The target is a polymerase beta nucleotidyltransferase domain-containing protein from Campylobacterales, possibly a single domain of it. The site addressed by the starting binder, a nanobody, centered on a beta strand and the helix that follows it.

Target sequence: MSENDIMKISDTIIRIAQPQKLLLFGSGAIGTMKADSDLDFLVVTKHCNDEDVQVRRELYRQNVRIPLDIIYVTPEALSVKLLTNDPAFNDLYYNAKVMYG

Starting nanobody: EVQLVESGGGVVQPGGSLRLSCAASGFTVEDGDMYWYRQAAGIERELIASIRTDGRTKYVDSVKGRFTISRDNSENTMYLQMNSLRAEDTGLYYCAAAIGNRRGRFLGLYWGQGTLVTVSS

Folding the sequences together gives this model.
């Protein structure tokens, strides 16, 4: 897993999903960069019909074979989750790397 | 398809009680965090009560001790029991749910249409 792969994945998500914000967290955010490490992305967007399918299809076409955890959330759902969730969730979210937005 | 339908609103005197219902379809009420909001005329919508999937509840100070949020899994319905109602409780009450789409890994906030509560002095 390379920094180039992270940027390629991020650019693909941004182009296809057109998010308000894109966050990277988990092992990718702490920079462990091992080939078999999962990447965890949170995509803040008003819409998710088939964008996840389109993102994964495009990444496959680009020869990106990294295990990916991509979670899509609306701005409204994110806001209320932060307001009502315990402090541990808030700490995780606010320590994520902002890739876009 | 996720749907939320509120009912139980009406006109009530100060000091009275109402029980609001939020009937859910397209998901099981235990599987999402659920919320009650209210909106008085000319004011932004306010979160007043929440119930998490683990059963933990939270309330704003203005309703604490008077309102109780709950779920009935057999009816797939969330409730708001409102006691000791005051004129300032008048407003449009909405239920909402934060629910993940298991197939798309999508978390959205879904809303009902609202039910009107009028506390007339």
């Amino acid at each position: 897993m390379s920094e180039n792969d992270i940027m390629k994945i991020s650019d693909t998500i941004i182009r296809i999903a057109q998010p308000q914000k894109l966050l990277l967290f988990g092992s990718g955010a702490i920079g462990t960069m091992k080939a078999d490490s999962d990447l965890d992305f949170l995509v803040v967007t008003k819409h998710c019909n088939d964008e996840d399918v389109q993102v994964r299809r495009e990444l496959y076409r680009q020869n990106v074979r990294i295990p990916l955890d991509i979670i899509y959330v609306t701005p409204e759902a994110l806001s209320v989750k932060l307001l009502t969730n315990d402090p541990a969730f808030n700490d995780l979210y606010y320590n994520a790397k902002v890739m876009y937005g | 398809e996720v749907q939320l339908v509120e009912s139980g609103g009406g006109v009530v005197q100060p000091g009275g009680s109402l029980r609001l219902s939020c009937a859910a379809s397209g998901f099981t009420v235990e599987d999402g965090d659920m919320y009650w909001y209210r909106q008085a005329a000319g004011i932004e919508r306010e979160l007043i009560a929440s119930i998490r999937t683990d059963g933990r509840t939270k309330y704003v100070d203005s309703v604490k001790g008077r309102f109780t949020i709950s779920r009935d899994n057999s009816e797939n319905t969330m409730y708001l029991q409102m006691n000791s109602l005051r004129a300032e409780d008048t407003g449009l009450y909405y239920c909402a749910a934060a629910i993940g789409n298991r197939r798309g890994r999508f978390l959205g906030l879904y809303w009902g249409q609202g039910t009107l509560v009028t506390v007339s002095s």

Residues are numbered sequentially along each chain, without an antibody numbering scheme. Every structure and outcome here was computed rather than measured.

In the starting model, the binder's CDR3 lay along the target strand, with Arg105 and Leu107 forming backbone hydrogen bonds and Phe106 packed between them. Binder Tyr35, Leu47 and Leu109 covered the helix, while binder Asp33, Arg52 and Arg105 formed salt bridges with target Lys81, Asp86 and Asp69, respectively. Each mutant was made from, and compared with, the best design so far, called the working design.

## Mutant 1: Leu107Phe

In a word, the prediction for Leu107Phe was neutral. This CDR3 leucine had packed against target Val73, Ala77 and Lys81. Phenylalanine leaned on target Ile71 instead, but kept the backbone hydrogen bonds to target Tyr72 and Thr74. One set of packing contacts apparently made up for another, and Leu107 was retained.

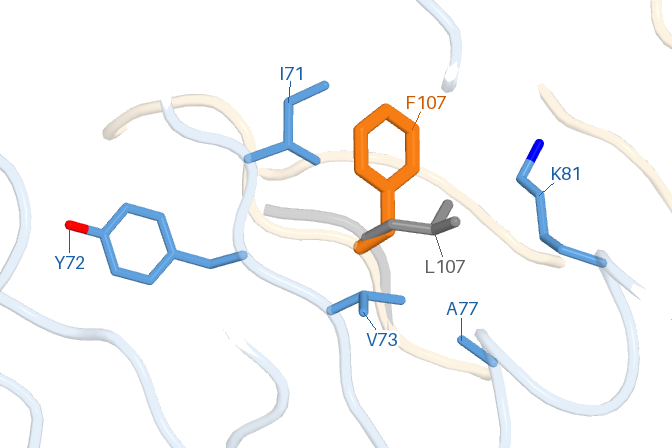
Leu107Phe is shown with the old side chain in gray, the new one in orange, and target Ile71, Tyr72, Val73, Ala77 and Lys81 in blue. Each close-up shows one of several predicted models, with close polar atoms joined by dashes; the text counts only contacts that most of the models share.

## Mutant 2: Gly104Ile

Following Gly104Ile, the nanobody was predicted to bind more tightly. The CDR3 glycine had made no consistent contact, whereas isoleucine reached Cys48 in a target loop. Nearby, binder Arg105 gained packing on target Ile71 and was no longer close to the like charge of target Arg56, and binder Leu107 picked up target Phe89.

Isoleucine adds nonpolar surface and restricts a backbone that glycine leaves flexible, and either effect could have helped. This mutant became the working design.

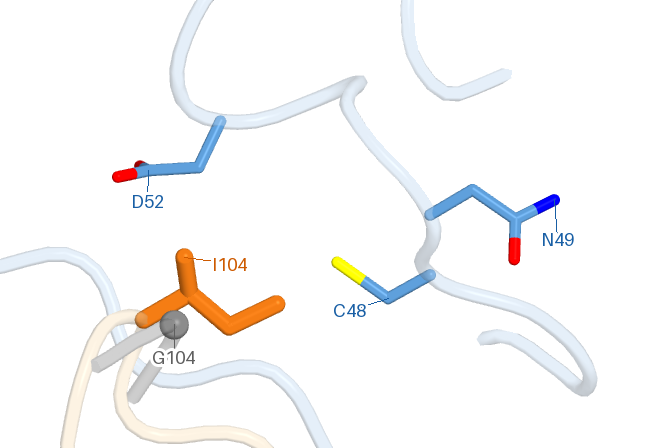
Gly104Ile is shown beside target Cys48, Asn49 and Asp52.

## Mutant 3: Tyr35His

With Tyr35His in place, predicted binding was far weaker than for the working design. The CDR1 tyrosine had rested on Val80 and Thr84 of the target helix, and the mutant could not be placed reliably on the target. A smaller, more polar ring may cover that patch poorly. Tyr35 stayed.

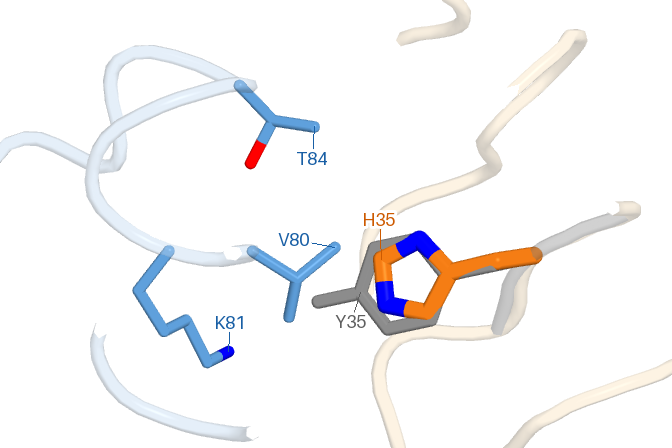
Tyr35His is laid onto the earlier design's pose, beside target Val80, Lys81 and Thr84.

## Mutant 4: Leu109Tyr

The computed verdict on Leu109Tyr was far worse. This CDR3 leucine had fitted against Glu76, Ala77 and Val80 on the target helix. No trustworthy binding geometry emerged for tyrosine, so its contacts were unknown, though its long, rigid side chain may not have suited the space. Leu109 was kept.

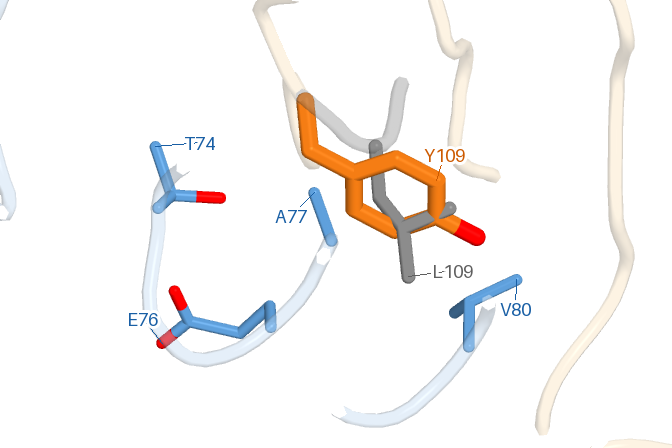
Leu109Tyr is shown with target Thr74, Glu76, Ala77 and Val80.

## Mutant 5: Ser50Leu

After Ser50Leu, the nanobody was expected to bind far less tightly. The CDR2 serine had only grazed target Thr84, and leucine left the binder's placement uncertain. A light contact need not mean there is room to fill, and the larger side chain probably crowded the interface. The substitution was dropped.

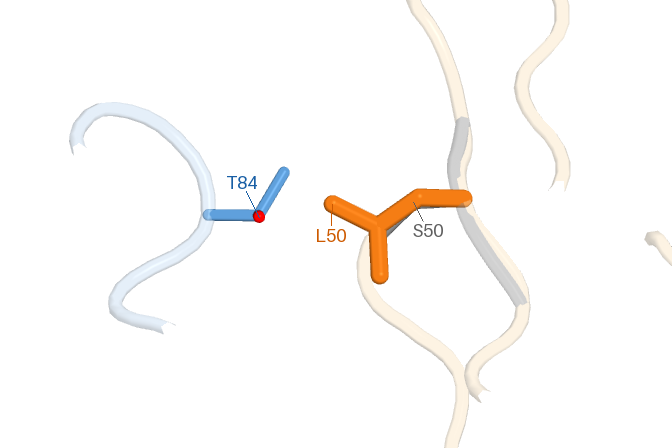
Ser50Leu is laid onto the earlier design's pose, next to target Thr84.

## Mutant 6: Ser50Thr

With Ser50Thr, modelled binding was weaker than for the working design. Threonine turned serine's glancing contact with target Thr84 into full packing. However, binder Leu47, Ile104 and Leu107 lost their respective contacts with target Val80, Cys48 and Phe89. Even one extra methyl group seemed to shift the wider interface, and Ser50 remained.

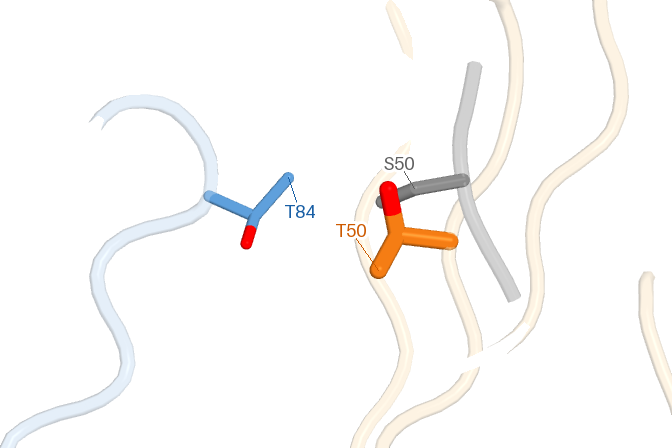
Ser50Thr is shown against target Thr84.

## Mutant 7: Tyr35Val

Put briefly, Tyr35Val was predicted to be far worse. Tyrosine had spanned target Val80 and Thr84, while the valine mutant yielded no dependable model of the complex. Valine is nonpolar but short, which suggested that this position needed reach as well as hydrophobic surface. The working design was unchanged.

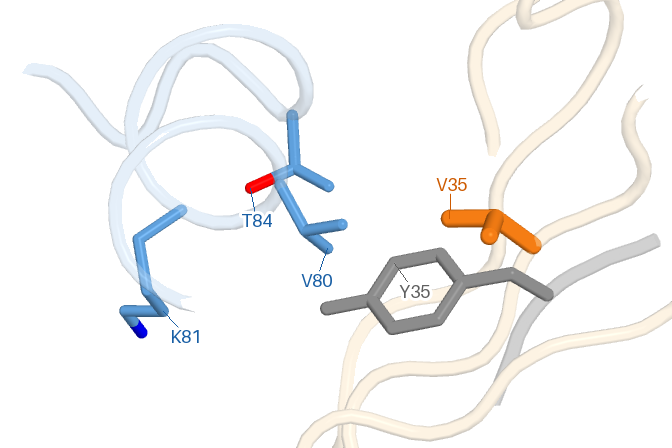
Tyr35Val is shown with target Val80, Lys81 and Thr84.

## Mutant 8: Gly108Glu

Following Gly108Glu, predicted binding became tighter. The CDR3 glycine had merely brushed target Thr74 and Ala77. Glutamate packed against Thr74, and binder Phe106 gained a contact with target Val73. No new salt bridge appeared, so the benefit may have come from packing or a steadier loop rather than from charge. Gly108Glu joined Gly104Ile in the working design.

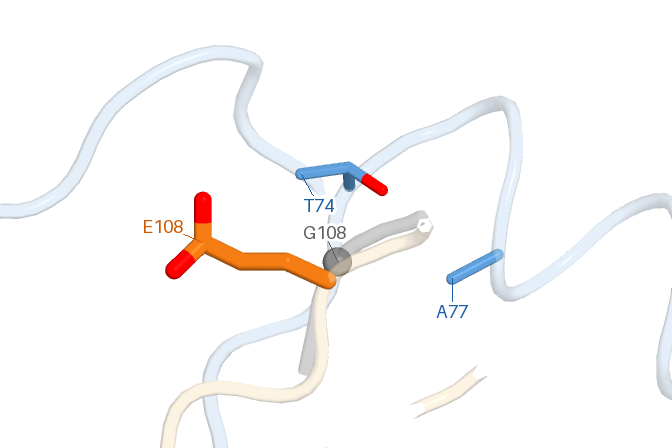
Gly108Glu is shown beside target Thr74 and Ala77.

## Mutant 9: Arg52Ile

With Arg52Ile in place, computed binding was about the same. In the working design, this CDR2 arginine lay against target Pro87, whereas isoleucine only skimmed target Thr84 and Asn85. Binder Arg56 gained a salt bridge to target Asp86, and binder Asp33 no longer sat near that like charge. Against this, binder Leu107 lost its packing on target Ala77 and Phe89. The changes plausibly cancelled, and Arg52 was retained.

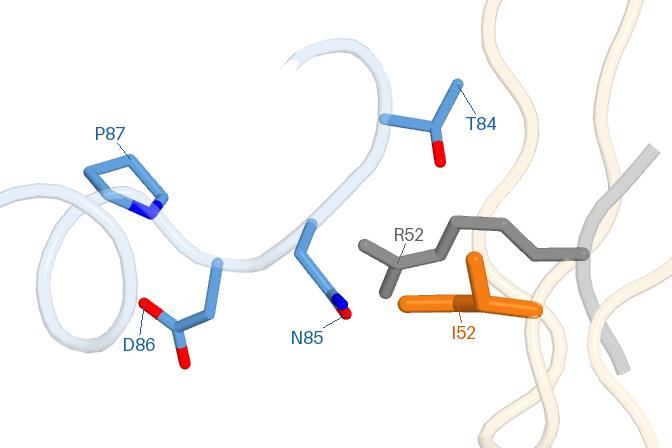
Arg52Ile is shown with target Thr84, Asn85, Asp86 and Pro87.

## Mutant 10: Phe106Trp

The one-word prediction for Phe106Trp was worse. The CDR3 phenylalanine had contacted target His47, Cys48, Tyr72, Val73 and Thr74. Tryptophan kept all of these and added target Thr45, so the contacts did not explain the decline. Touching more of the target was no guarantee of a better fit, and Phe106 stayed.

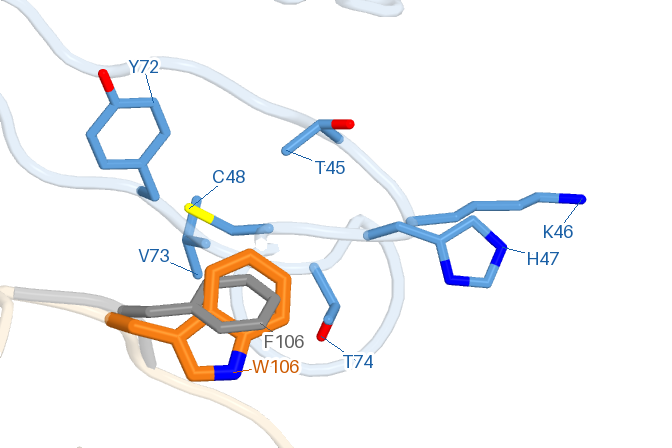
Phe106Trp is shown among target Thr45, His47, Cys48, Tyr72, Val73 and Thr74.

## Mutant 11: Tyr35His

After Tyr35His, now made in the design carrying Gly108Glu, the nanobody was again predicted to bind far less tightly. This time its contacts could be read: histidine held on to target Val80 but lost Thr84. Binder Lys58 also lost target Thr84, and binder Arg52 lost target Pro87. Separating binder Asp33 from target Asp86 evidently did not compensate. Tyrosine appeared to support the neighboring CDR2 contacts and was kept.

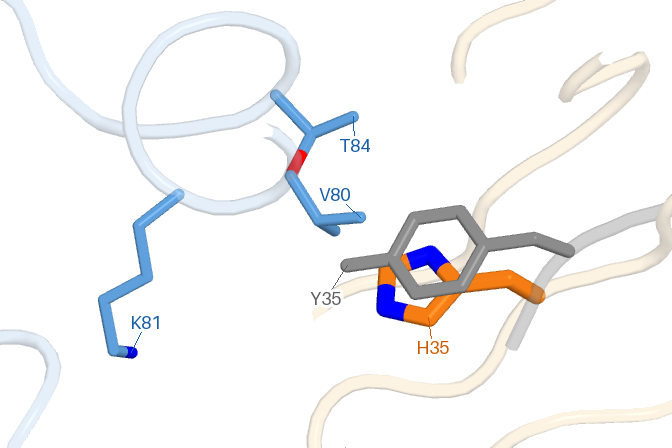
Tyr35His is shown facing target Val80, Lys81 and Thr84.

## Mutant 12: Ser50Lys

With Ser50Lys, expected binding was far weaker than for the working design. Serine by now packed against target Thr84, and the lysine mutant had no reliable docked arrangement. Together with leucine and threonine, this pointed to a size limit, since the two large replacements did worst despite their different chemistry. Ser50 was retained.

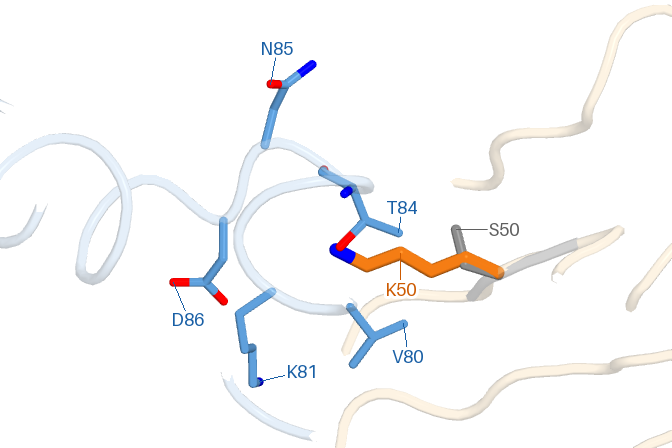
Ser50Lys is laid onto the earlier design's pose, near target Val80, Lys81, Thr84, Asn85 and Asp86.

## Mutant 13: Leu107Tyr

In short, Leu107Tyr was computed to be worse. Tyrosine preserved the backbone hydrogen bonds and the packing on target Val73 and Phe89, but exchanged target Ala77 and Lys81 for Ile71. Binder Arg52 and Lys58 gained hydrogen bonds to the backbone of target Asn85 and Leu83, respectively, without rescuing the mutant.

Because phenylalanine had been tolerated here, the cost may have lain in putting a hydroxyl among nonpolar neighbors, although the two were tested in different working designs. Leu107 remained.

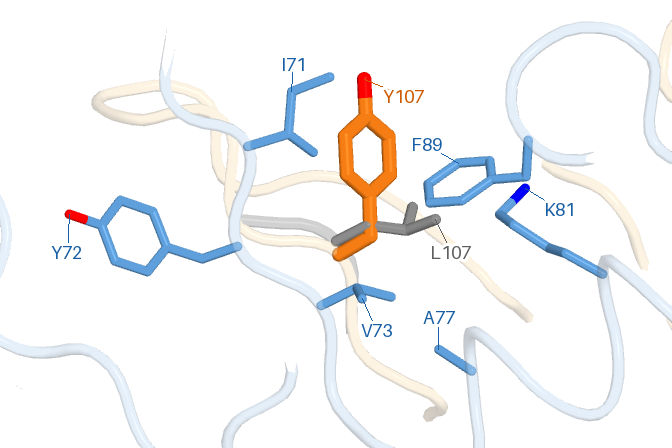
Leu107Tyr is shown with target Ile71, Tyr72, Val73, Ala77, Lys81 and Phe89.

## Mutant 14: Gly100Phe

Following Gly100Phe, the nanobody was predicted to bind far more tightly. This CDR3 glycine had lacked any stable contact, while phenylalanine reached Thr32 and Met33 in another target loop. Binder Ile104 gained packing on target Asn49. Binder Arg105 traded its packing on target Ile71 for a hydrogen bond to the backbone of target Ile70, and again approached target Arg56. Binder Glu108 loosened from target Thr74.

An aromatic ring packs well against methionine, and this added patch probably outweighed the losses. Gly100Phe was carried into the working design.

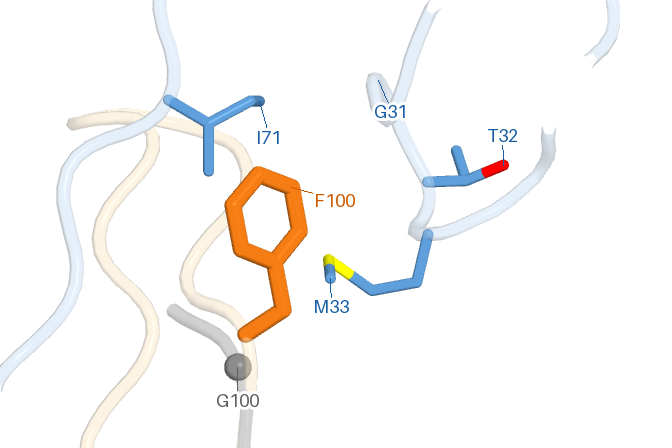
Gly100Phe is shown beside target Gly31, Thr32, Met33 and Ile71.

## Mutant 15: Ile104Leu

With Ile104Leu in place, modelled binding roughly matched that of the working design. Both side chains rested on target Asn49, suggesting that aliphatic bulk mattered more here than the position of its branch. Ile104 was kept.

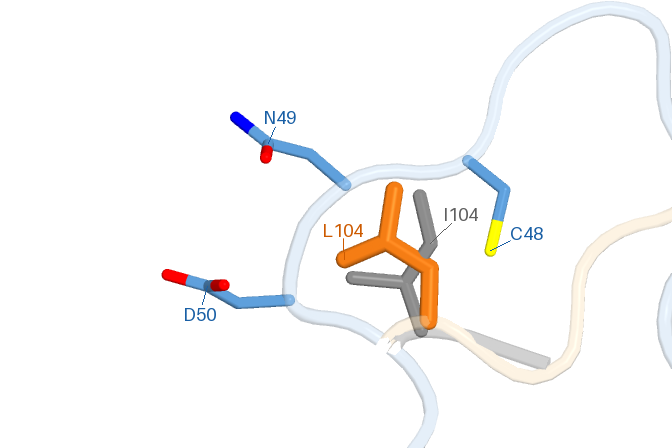
Ile104Leu is shown with target Cys48, Asn49 and Asp50.

## Mutant 16: Glu108His

Summed up in a word, the predicted effect of Glu108His was neutral. Glutamate now made only light contact with target Thr74 and Ala77, and histidine packed against Thr74 without a clear benefit. This fitted the inference that negative charge was not essential at this position. Glu108 stayed.

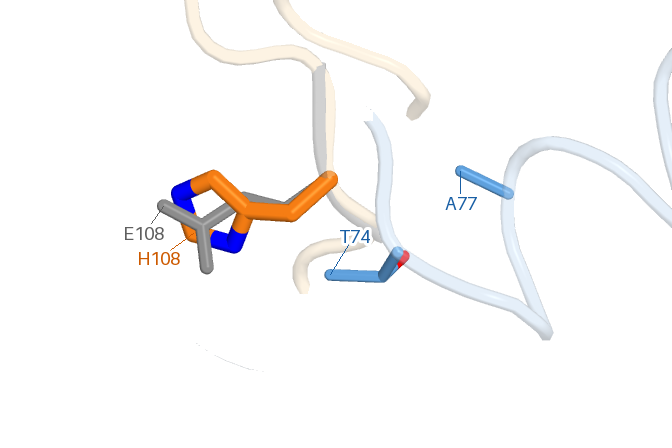
Glu108His is shown next to target Thr74 and Ala77.

## The resulting design

The best design overall carried Gly100Phe+Gly104Ile+Gly108Glu. Its predicted binding was far better than that of the starting nanobody, and its interface was modelled with confidence.

Final sequence: EVQLVESGGGVVQPGGSLRLSCAASGFTVEDGDMYWYRQAAGIERELIASIRTDGRTKYVDSVKGRFTISRDNSENTMYLQMNSLRAEDTGLYYCAAAIFNRRIRFLELYWGQGTLVTVSS

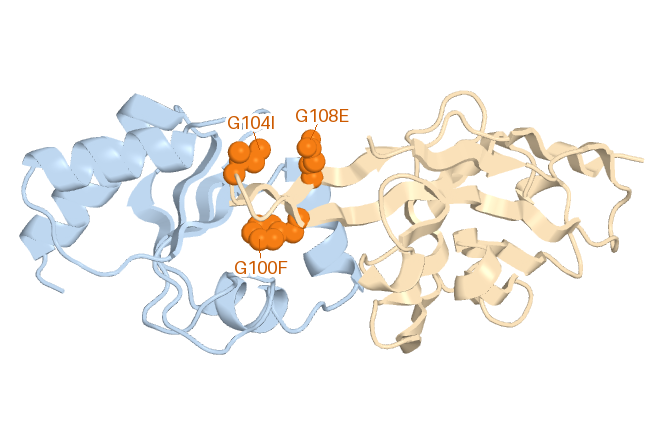
The whole final complex is shown with the target in pale blue, the binder in pale orange and the side chains that differ from the start as orange spheres.

## What this target wants from a binder

The predictions favored a CDR3 that paired its backbone with target Tyr72 and Thr74 through binder Arg105 and Leu107, with Arg105 also bridging to target Asp69. Around that core, they preferred side chains to glycine at three binder positions: phenylalanine at 100 against target Thr32 and Met33, isoleucine or leucine at 104 against target Asn49, and glutamate or histidine at 108 near target Thr74.

Over the target helix, they favored a broad tyrosine ring at binder position 35, a small serine at 50 and an aliphatic leucine at 109. Position 107 accepted leucine or phenylalanine, and 52 accepted arginine or isoleucine. The changes they advised against were shrinking Tyr35, enlarging Ser50, expanding Phe106 to tryptophan, and placing tyrosine at 107 or 109.